The target is GTP cyclohydrolase 1 from Actinomycetes, possibly a single domain of it. This enzyme catalyzes the first step of folate synthesis in bacteria. Its site combines a helical surface near the N-terminus with strands and loops from later in the chain, and the binder is a 69-residue, three-helix miniprotein.

Target sequence: MTTDLAAGIRSWLTHRGLDPDDPNLADTPERVVRAWAELTAGYDQDPAAVLERTFPVERSDGMIAVTGVPFTSCCAHHLMPFTGTATIAYLPVAGAPVVGLSKLPRLLDIFAHRLQVQEQLTYQVTDALDTYLKTEGSACLVRAEHGCMTQRGVRKPGAAMLTTSVTGRFATEPELRAHLMAVHQGG

Starting binder sequence: MSEKFKEIFRNGDLSKFSVEELRDLLIELYEDFEEDAAEGISEEDYLDYMGFFLILTSYYMLKLIREQR

Structure prediction before any mutation:
């Protein structure tokens, strides 16, 4: 499989009039194999397994959130990377066990290391939280920069696409959403 | 279109491009692809673009990961 990809890249280079033995290109096939193994590793990872280990707590009725979680993913349509940050939160059912804080960034990475659409990435995070944990709601807010947002002749430094997914009480309670947004913005 | 990116591959060592240079190349490639797609794109041209995307994205991602470590 990885051998086939490297051979395919060498063949592609040759068909395009490029020399795969040129010192500038000789490492390219193996770089492609290595990069794309990392970019697609999430297909081999199970969200349920990441969320499986939980810890009992005496009180679990407050929002649990991590913010500023960096990620890089790859656009399914153009194989172009997009990078950004996410806020991931959930409301445990009262008395339910909770996951360790490191699990939320790892969950994001499972989905980010797949061929993606930013909206789908965002929904997959909340769907996984609601499916595998006992939640009264979950939220994911993703902010990322895409090359397609820089229109020809127009430069918008810092421009980003924001996508959100909210479920349960985050969807039905405006004050809870306001709190979520304050946490997301660091406030 | 494809000749511009072939020339970049022939004349430059992509492993020495910065993250910013690789990002700029990817944006330029995307813009060129969208222009050609709007006019109708042959299967051969599509495969050219996808190969360039795949290779440039690989260099970008490996460089980005290294700089974040």
């Amino acid at each position: 499989m990885t051998t086939d990809l490297a051979a395919g890249i060498r063949s592609w280079l040759t068909h395009r009039g490029l020399d795969p033995d040129d010192p500038n290109l000789a490492d390219t096939p193996e770089r492609v194999v290595r990069a794309w193994a990392e970019l697609t590793a999430g297909y081999d990872q199970d969200p349920a397994a990441v969320l499986e280990r939980t810890f009992p707590v005496e009180r679990s009725d407050g929002m649990i959130a991590v913010t500023g979680v960096p990620f890089t993913s790859c656009c399914a349509h153009h194989l172009m990377p997009f990078t950004g940050t996410a806020t991931i939160a959930y409301l445990p059912v009262a008395g339910a066990p909770v996951v360790g804080l490191s699990k939320l960034p790892r969950l994001l990475d499972i989905f980010a290391h797949r061929l993606q659409v930013q909206e789908q990435l965002t929904y997959q995070v909340t769907d996984a939280l609601d499916t595998y944990l006992k939640t009264e709601g979950s939220a994911c807010l993703v902010r990322a920069e895409h090359g397609c947002m820089t229109q020809r002749g127009v430069r918008k430094p810092g421009a980003a696409m924001l996508t959100t997914s909210v479920t349960g009480r985050f969807a039905t309670e405006p004050e809870l959403r306001a709190h979520l947004m304050a946490v997301h913005q660091g406030g | 279109m494809s000749e511009k990116f072939k020339e970049i591959f022939r004349n430059g060592d992509l492993s020495k491009f910065s993250v910013e240079e690789l990002r700029d190349l990817l944006i330029e490639l995307y813009e060129d692809f969208e222009e050609d797609a709007a006019e109708g794109i042959s299967e051969e041209d599509y495969l050219d673009y996808m190969g360039f995307f795949l290779i440039l994205t690989s260099y970008y991602m490996l460089k980005l990961i290294r700089e974040q470590r």

Every structure and outcome here is computed, with prediction rather than an assay deciding each verdict. Each variant carries one or more swaps in the binder and is compared with the template, the best design up to that point.

In the starting model, binder helix 1 lies against target Arg16, Leu18 and Leu25. Helix 2 reaches the target's His78, Met80 and Cys148, while helix 3 runs past its Trp12, Val32, Trp36 and Pro81 toward Glu38 and Thr72.

D13N is predicted to be neutral for binding. Binder position 13, in the loop after helix 1, only grazes target Asn24 as either Asp or Asn, so its charge appears to matter little. The nearby backbone hydrogen bond from binder Gly12 to target Asn24 disappears without evident cost. The starting design remains the template.

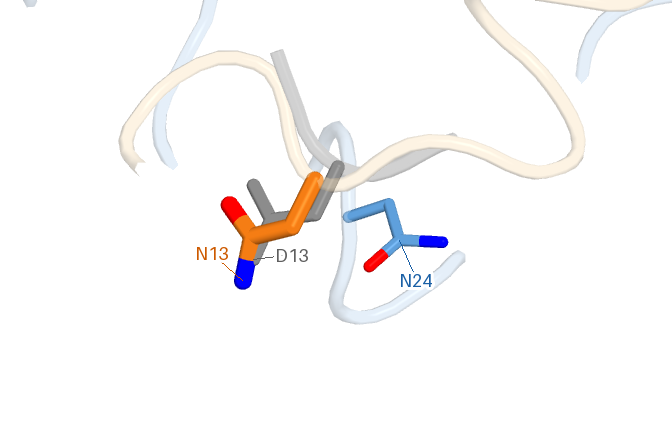
D13N beside target Asn24, with the old side chain in gray, the new one in orange and target residues in blue. These views use one predicted model apiece and draw its polar contacts as dashes; the description keeps to bonds found in a majority of the models.

Were the binder to take on F53H, the expected result would be essentially no change in binding. Phe53, in binder helix 3, rests against target His78 and Met80. Histidine keeps the Met80 contact and hydrogen-bonds to the backbone of target Leu79, but His78 loses touch with binder positions 30, 33 and 53. New contacts, including those of binder Gln68 with target Pro70 and Phe71, may offset this. The swap is not kept.

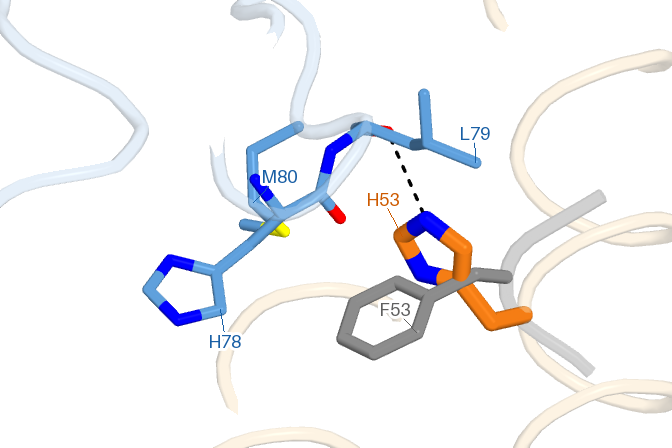
F53H with target His78, Leu79 and Met80.

Against the template, K6W+D48L+L54M+T57V likely loses on binding, and by a wide margin. The variant cannot be placed reliably on the target, so only the old contacts are informative. Binder Lys6 hydrogen-bonds to the backbone of target Arg16, and binder Asp48 forms a salt bridge with that arginine. Binder Leu54 and Thr57 both meet target Trp36, and Thr57 also hydrogen-bonds to the target Leu79 backbone. Removing these polar side chains together is a plausible cause, although no single swap can be blamed.

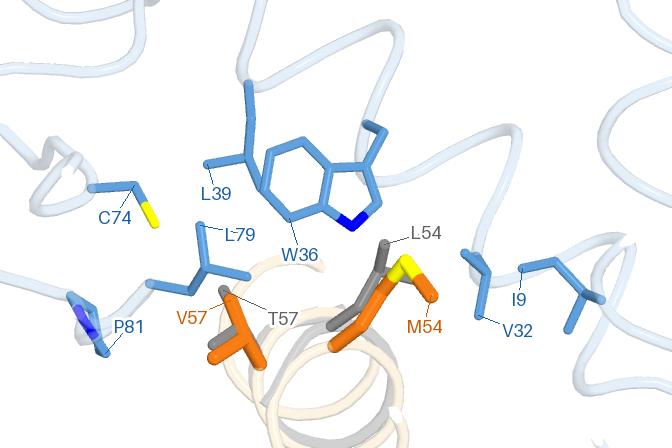
L54M and T57V amid target Ile9, Val32, Trp36, Leu79 and Pro81.

With F9L+E35D+L54M+Y60F, the modelled complex stays about as stable as before. Binder Leu9 covers target Leu18 and Leu25 as Phe9 does, and Asp35 gives up only a faint contact with target Arg152. Binder Met54 holds target Trp36 but lets go of Ile9 and Val32, while Phe60 keeps target Pro81 and adds Thr83. These conservative swaps are not adopted, but they show that L54M is tolerable in at least one setting.

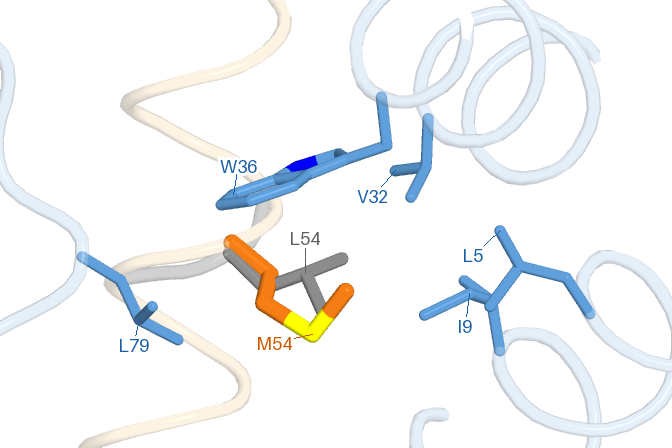
L54M with target Ile9, Val32, Trp36 and Leu79.

D13E+L26M+Y30F+E31K is predicted to be unfavorable for binding. Binder Glu13 still brushes target Asn24, and Met26 retains the contact with target Pro81. Binder Phe30 keeps target His78 and Met80 but, unlike Tyr30, misses Cys148. E31K puts a positive charge near target Arg152 and Arg155, which could be repulsive. Either of these last two changes might contribute, and the template stands.

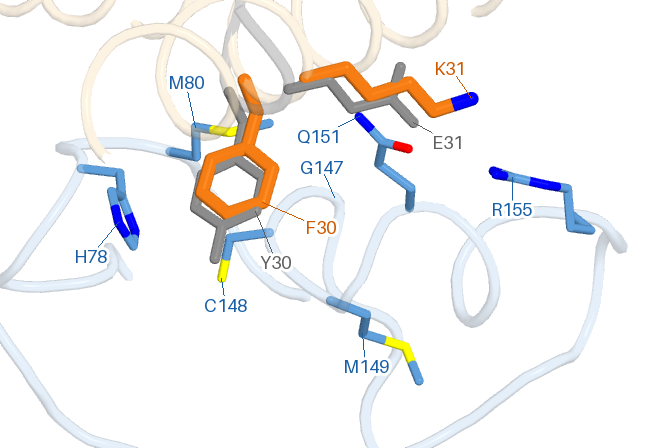
Y30F and E31K near target His78, Met80, Cys148 and Arg155.

Should the binder take on G12S, the predicted result would be an improvement in binding. Position 12, in the binder's first loop, makes the same backbone hydrogen bond to target Asn24 as either Gly or Ser. Elsewhere, the hydrogen bond between binder Glu34 and target His78 is lost, so the contacts do not explain the gain. Serine is less flexible than glycine and may steady the loop. G12S enters the template.

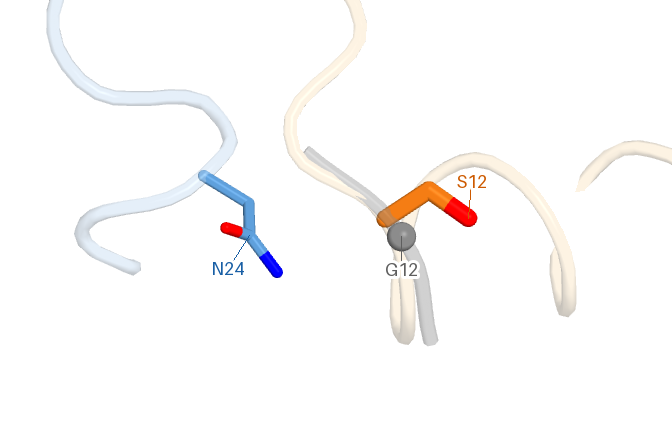
G12S beside target Asn24.

Compared with this template, M61Y likely wins on binding. Met61, late in binder helix 3, touches target Leu39 and Thr72. Tyrosine keeps both, extends to target Ala35 and Glu38, and hydrogen-bonds to Glu38. A broad ring with a polar tip seems well suited to this nonpolar patch with an acidic edge. Binder Tyr60 also gains a hydrogen bond to target Thr83, and binder Glu34 recovers its bond to target His78. M61Y is carried forward with G12S.

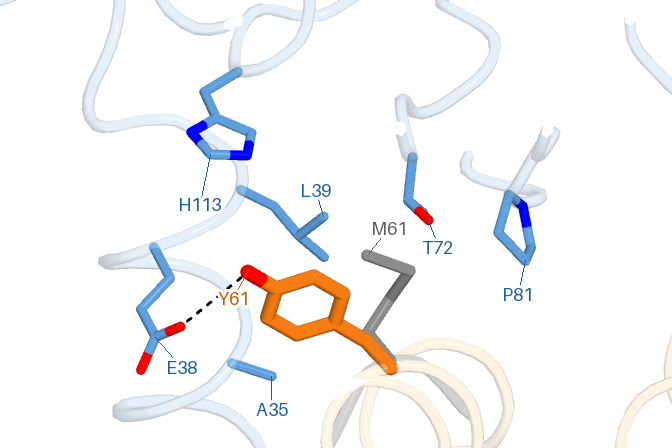
M61Y with target Ala35, Glu38, Leu39 and Thr72.

Owing to Y30L, the modelled complex weakens. Tyr30, in binder helix 2, spans target His78, Met80 and Cys148, whereas leucine meets only target Gln151. The neighboring binder residues Phe33 and Glu34 also lose hold of target His78. A shorter, branched side chain apparently cannot bridge these two target loops, and Tyr30 is retained.

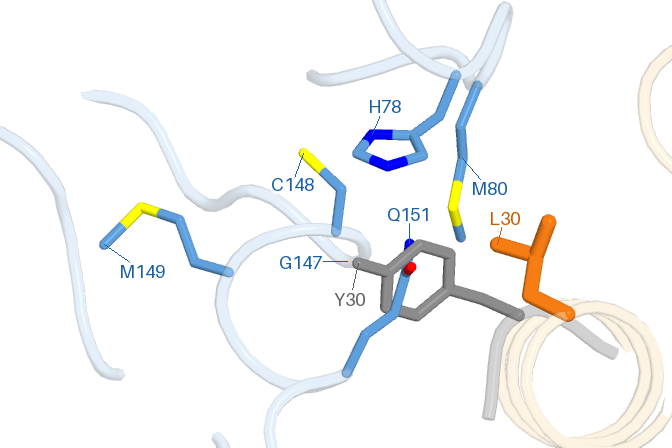
Y30L with target His78, Met80, Cys148 and Gln151.

Y30F is expected to be unfavorable for binding. Binder Phe30 keeps target His78 but loses Met80 and Cys148, and binder Phe33 and Glu34 again part from His78. Only the hydroxyl has been removed, so an aromatic ring alone seems insufficient. Tyr30 shows no hydrogen bond to the target, and its hydroxyl may instead supply reach or help seat the ring. The template is unchanged.

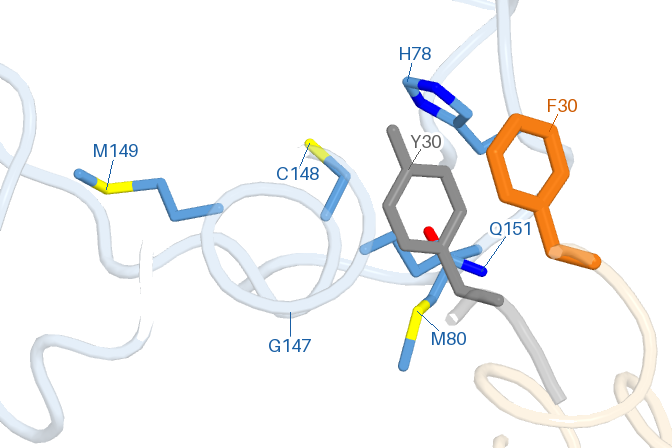
Y30F with target His78, Met80 and Cys148.

Were the binder to take on M50W+F52D+S58F+L64H, the predicted result would be a severe loss of binding. No dependable arrangement of the complex emerges. In template helix 3, Met50 skims target His77 and Leu79, Phe52 lies against target Trp12, and Leu64 meets target Thr72. Binder Ser58 sits by target Val32 and hydrogen-bonds to Trp36. A bulky ring at 58 may not fit, and a charge at 52 would suit the tryptophan surface poorly, but the four effects cannot be separated. All are discarded.

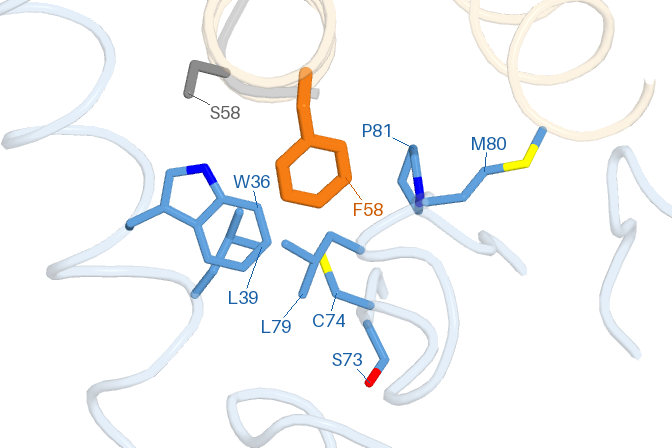
S58F, with the variant laid onto the template's pose, near target Trp36, Leu39, Leu79 and Pro81.

Set against the template, R10K+S15I+M50H+Y60E likely loses heavily on binding. Binder Lys10 lacks the hydrogen bond from Arg10 to the target Gly17 backbone, and Glu60 lacks the one from Tyr60 to target Thr83. Binder His50 makes no lasting contact, although Ile15 settles against target Arg31. The binder shifts as a whole, and its Tyr30 separates from target Cys148. The damage may be spread over several positions, and none of the swaps is kept.

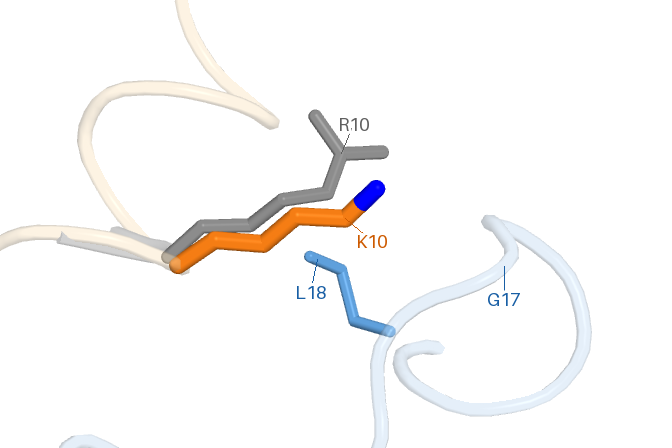
R10K beside target Gly17 and Leu18.

Owing to L47V+F53M+L54M+S58A, the modelled complex strengthens. All four swaps lie in binder helix 3. Val47 loses the backbone hydrogen bond from Leu47 to target Trp12, and Met53 trades target His78 for Leu79 while keeping Met80. Binder Met54 retains target Trp36 and Leu79 but not Ile9 or Val32. Binder Ala58 stays against target Val32 without serine's hydrogen bond to Trp36.

Around them, binder Tyr49 gains a hydrogen bond to the target His78 backbone, and binder Met50 and Ile55 close onto target Leu79 and Val32, respectively. Smaller or more flexible side chains may let the helix seat better, though the credit belongs to the set. All four join the template.

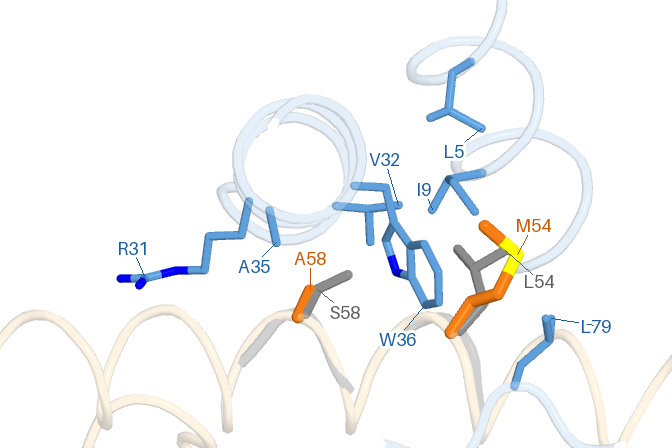
L54M and S58A with target Ile9, Val32, Trp36 and Leu79.

N11Q+I27M+M50D+F52L is predicted to be unfavorable for binding. Binder Gln11 remains marginal at target Asn24, and Leu52 still meets target Trp12. Binder Met27 adds target Cys148 and Gln151 to the contacts of Ile27, but binder Tyr30 loses Cys148, perhaps through crowding. Binder Asp50 abandons target Leu79, a nonpolar partner ill suited to a carboxylate. Either change could underlie the decline, and the variant is set aside.

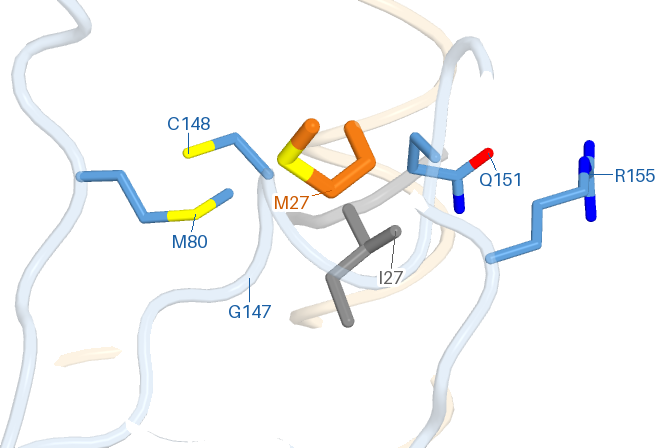
I27M with target Met80, Gly147, Cys148 and Gln151.

If the binder took on E35A, the expected result would be no appreciable change in binding. The side chain of Glu35, in binder helix 2, only brushes target Arg152, and alanine makes no persistent contact. Opposite charges this loosely associated appear to contribute little. The template keeps Glu35.

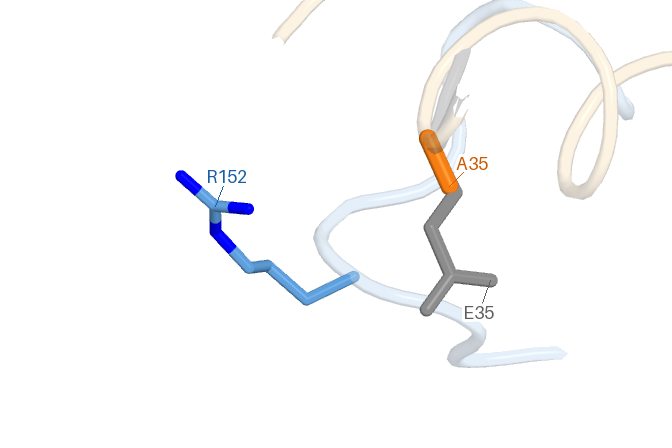
E35A near target Arg152.

Against the template, F9M likely ties on binding. Met9, in binder helix 1, covers target Leu18 and Leu25 just as Phe9 does. Together with the earlier Leu9 variant, this suggests that the patch accepts nonpolar bulk without requiring a ring. Phe9 stays.

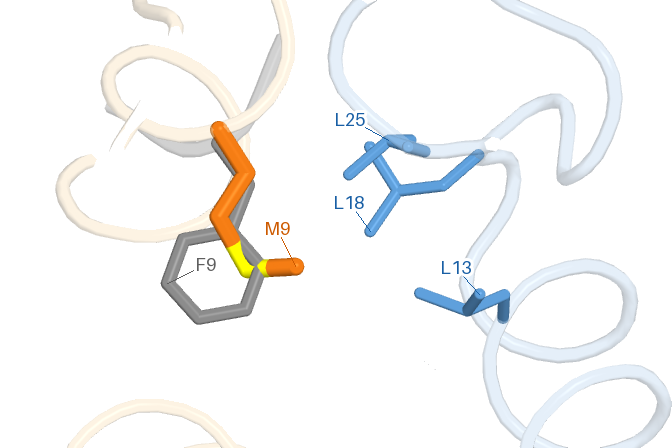
F9M with target Leu13, Leu18 and Leu25.

With M50L, the predicted complex holds together much as before. Binder Leu50 takes over methionine's contact with target Leu79, consistent with a preference for a medium-sized nonpolar residue. Some contacts lapse elsewhere, including the hydrogen bond from binder Thr57 to the target Leu79 backbone, with no clear penalty. The swap is not adopted.

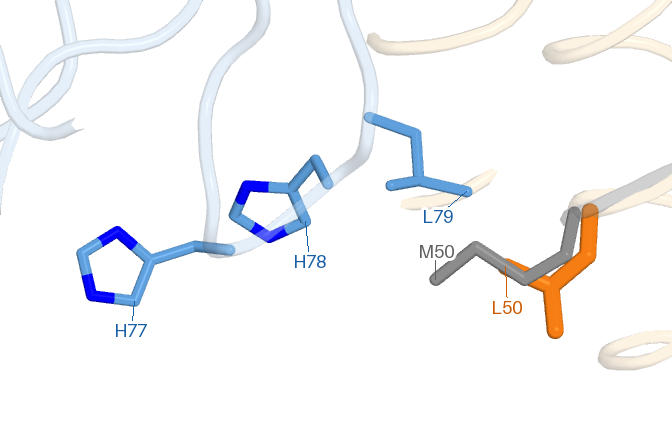
M50L with target His77, His78 and Leu79.

F9L+S12T+R23K+I65R is expected to be neutral for binding. Binder Lys23 and Arg65 form new salt bridges with target Glu145 and Glu38, respectively, but Arg65 also approaches the like charge of target Arg34. Binder Leu9 loses target Leu25, and Thr12 lacks serine's backbone hydrogen bond to target Asn24. Gains and losses may cancel, or these peripheral salt bridges may be worth little. The template stands.

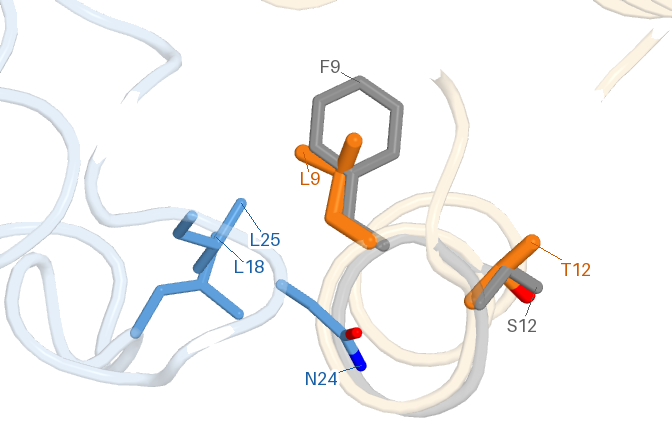
F9L and S12T with target Leu18, Asn24 and Leu25.

Were the binder to take on E35M+Y49H+L62F+I65K, the predicted result would be a loss of binding. Binder Met35 has no stable partner, Phe62 adds target Arg34 to leucine's contacts with Arg31 and Ala35, and Lys65 forms a salt bridge with target Glu38. Binder His49, however, loses both tyrosine's packing against target His78 and its hydrogen bond to that residue's backbone. This is the most visible cost, though it is not tested alone. The variant is dropped.

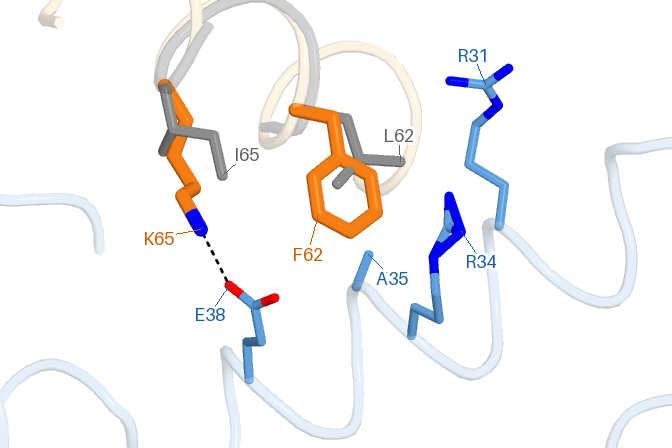
L62F and I65K with target Arg31, Arg34, Ala35 and Glu38.

The best design overall is G12S+L47V+F53M+L54M+S58A+M61Y. It is predicted to bind far better than the starting design, and its interface is modelled with confidence.

Final binder sequence: MSEKFKEIFRNSDLSKFSVEELRDLLIELYEDFEEDAAEGISEEDYVDYMGFMMILTAYYYLKLIREQR

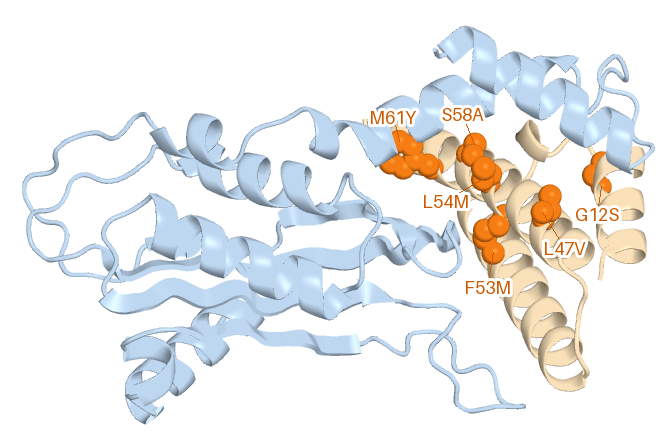
The final complex, with the target in pale blue, the binder in pale orange and side chains that differ from the start as orange spheres.

For this target, the predictions favor a largely nonpolar face on binder helix 3, laid across target Trp12, Val32, Trp36, Leu79 and Met80. Val47, Met53, Met54 and Ala58 are favored as a group, alongside Phe52, Ile55 and either Met or Leu at 50. Two binder tyrosines have direct support: Tyr30, spanning target His78, Met80 and Cys148, and Tyr61, covering target Leu39 and Thr72 while hydrogen-bonding to Glu38. Serine is preferred to glycine at binder position 12, and position 9 accepts Phe, Met or Leu against target Leu18.

Evidence from combined swaps also favors keeping binder Tyr49 at target His78, Lys6 and Asp48 at target Arg16, and Arg10 at target Gly17. The same evidence argues, tentatively, against a charged or polar residue at binder position 50, a charge at 52 or 60, and a bulky ring at 58. The clearest change to avoid is replacing Tyr30, even with phenylalanine. Removing the charge at binder position 13 or 35 makes little predicted difference, and variants that add salt bridges at 23 or 65 show no net computed gain.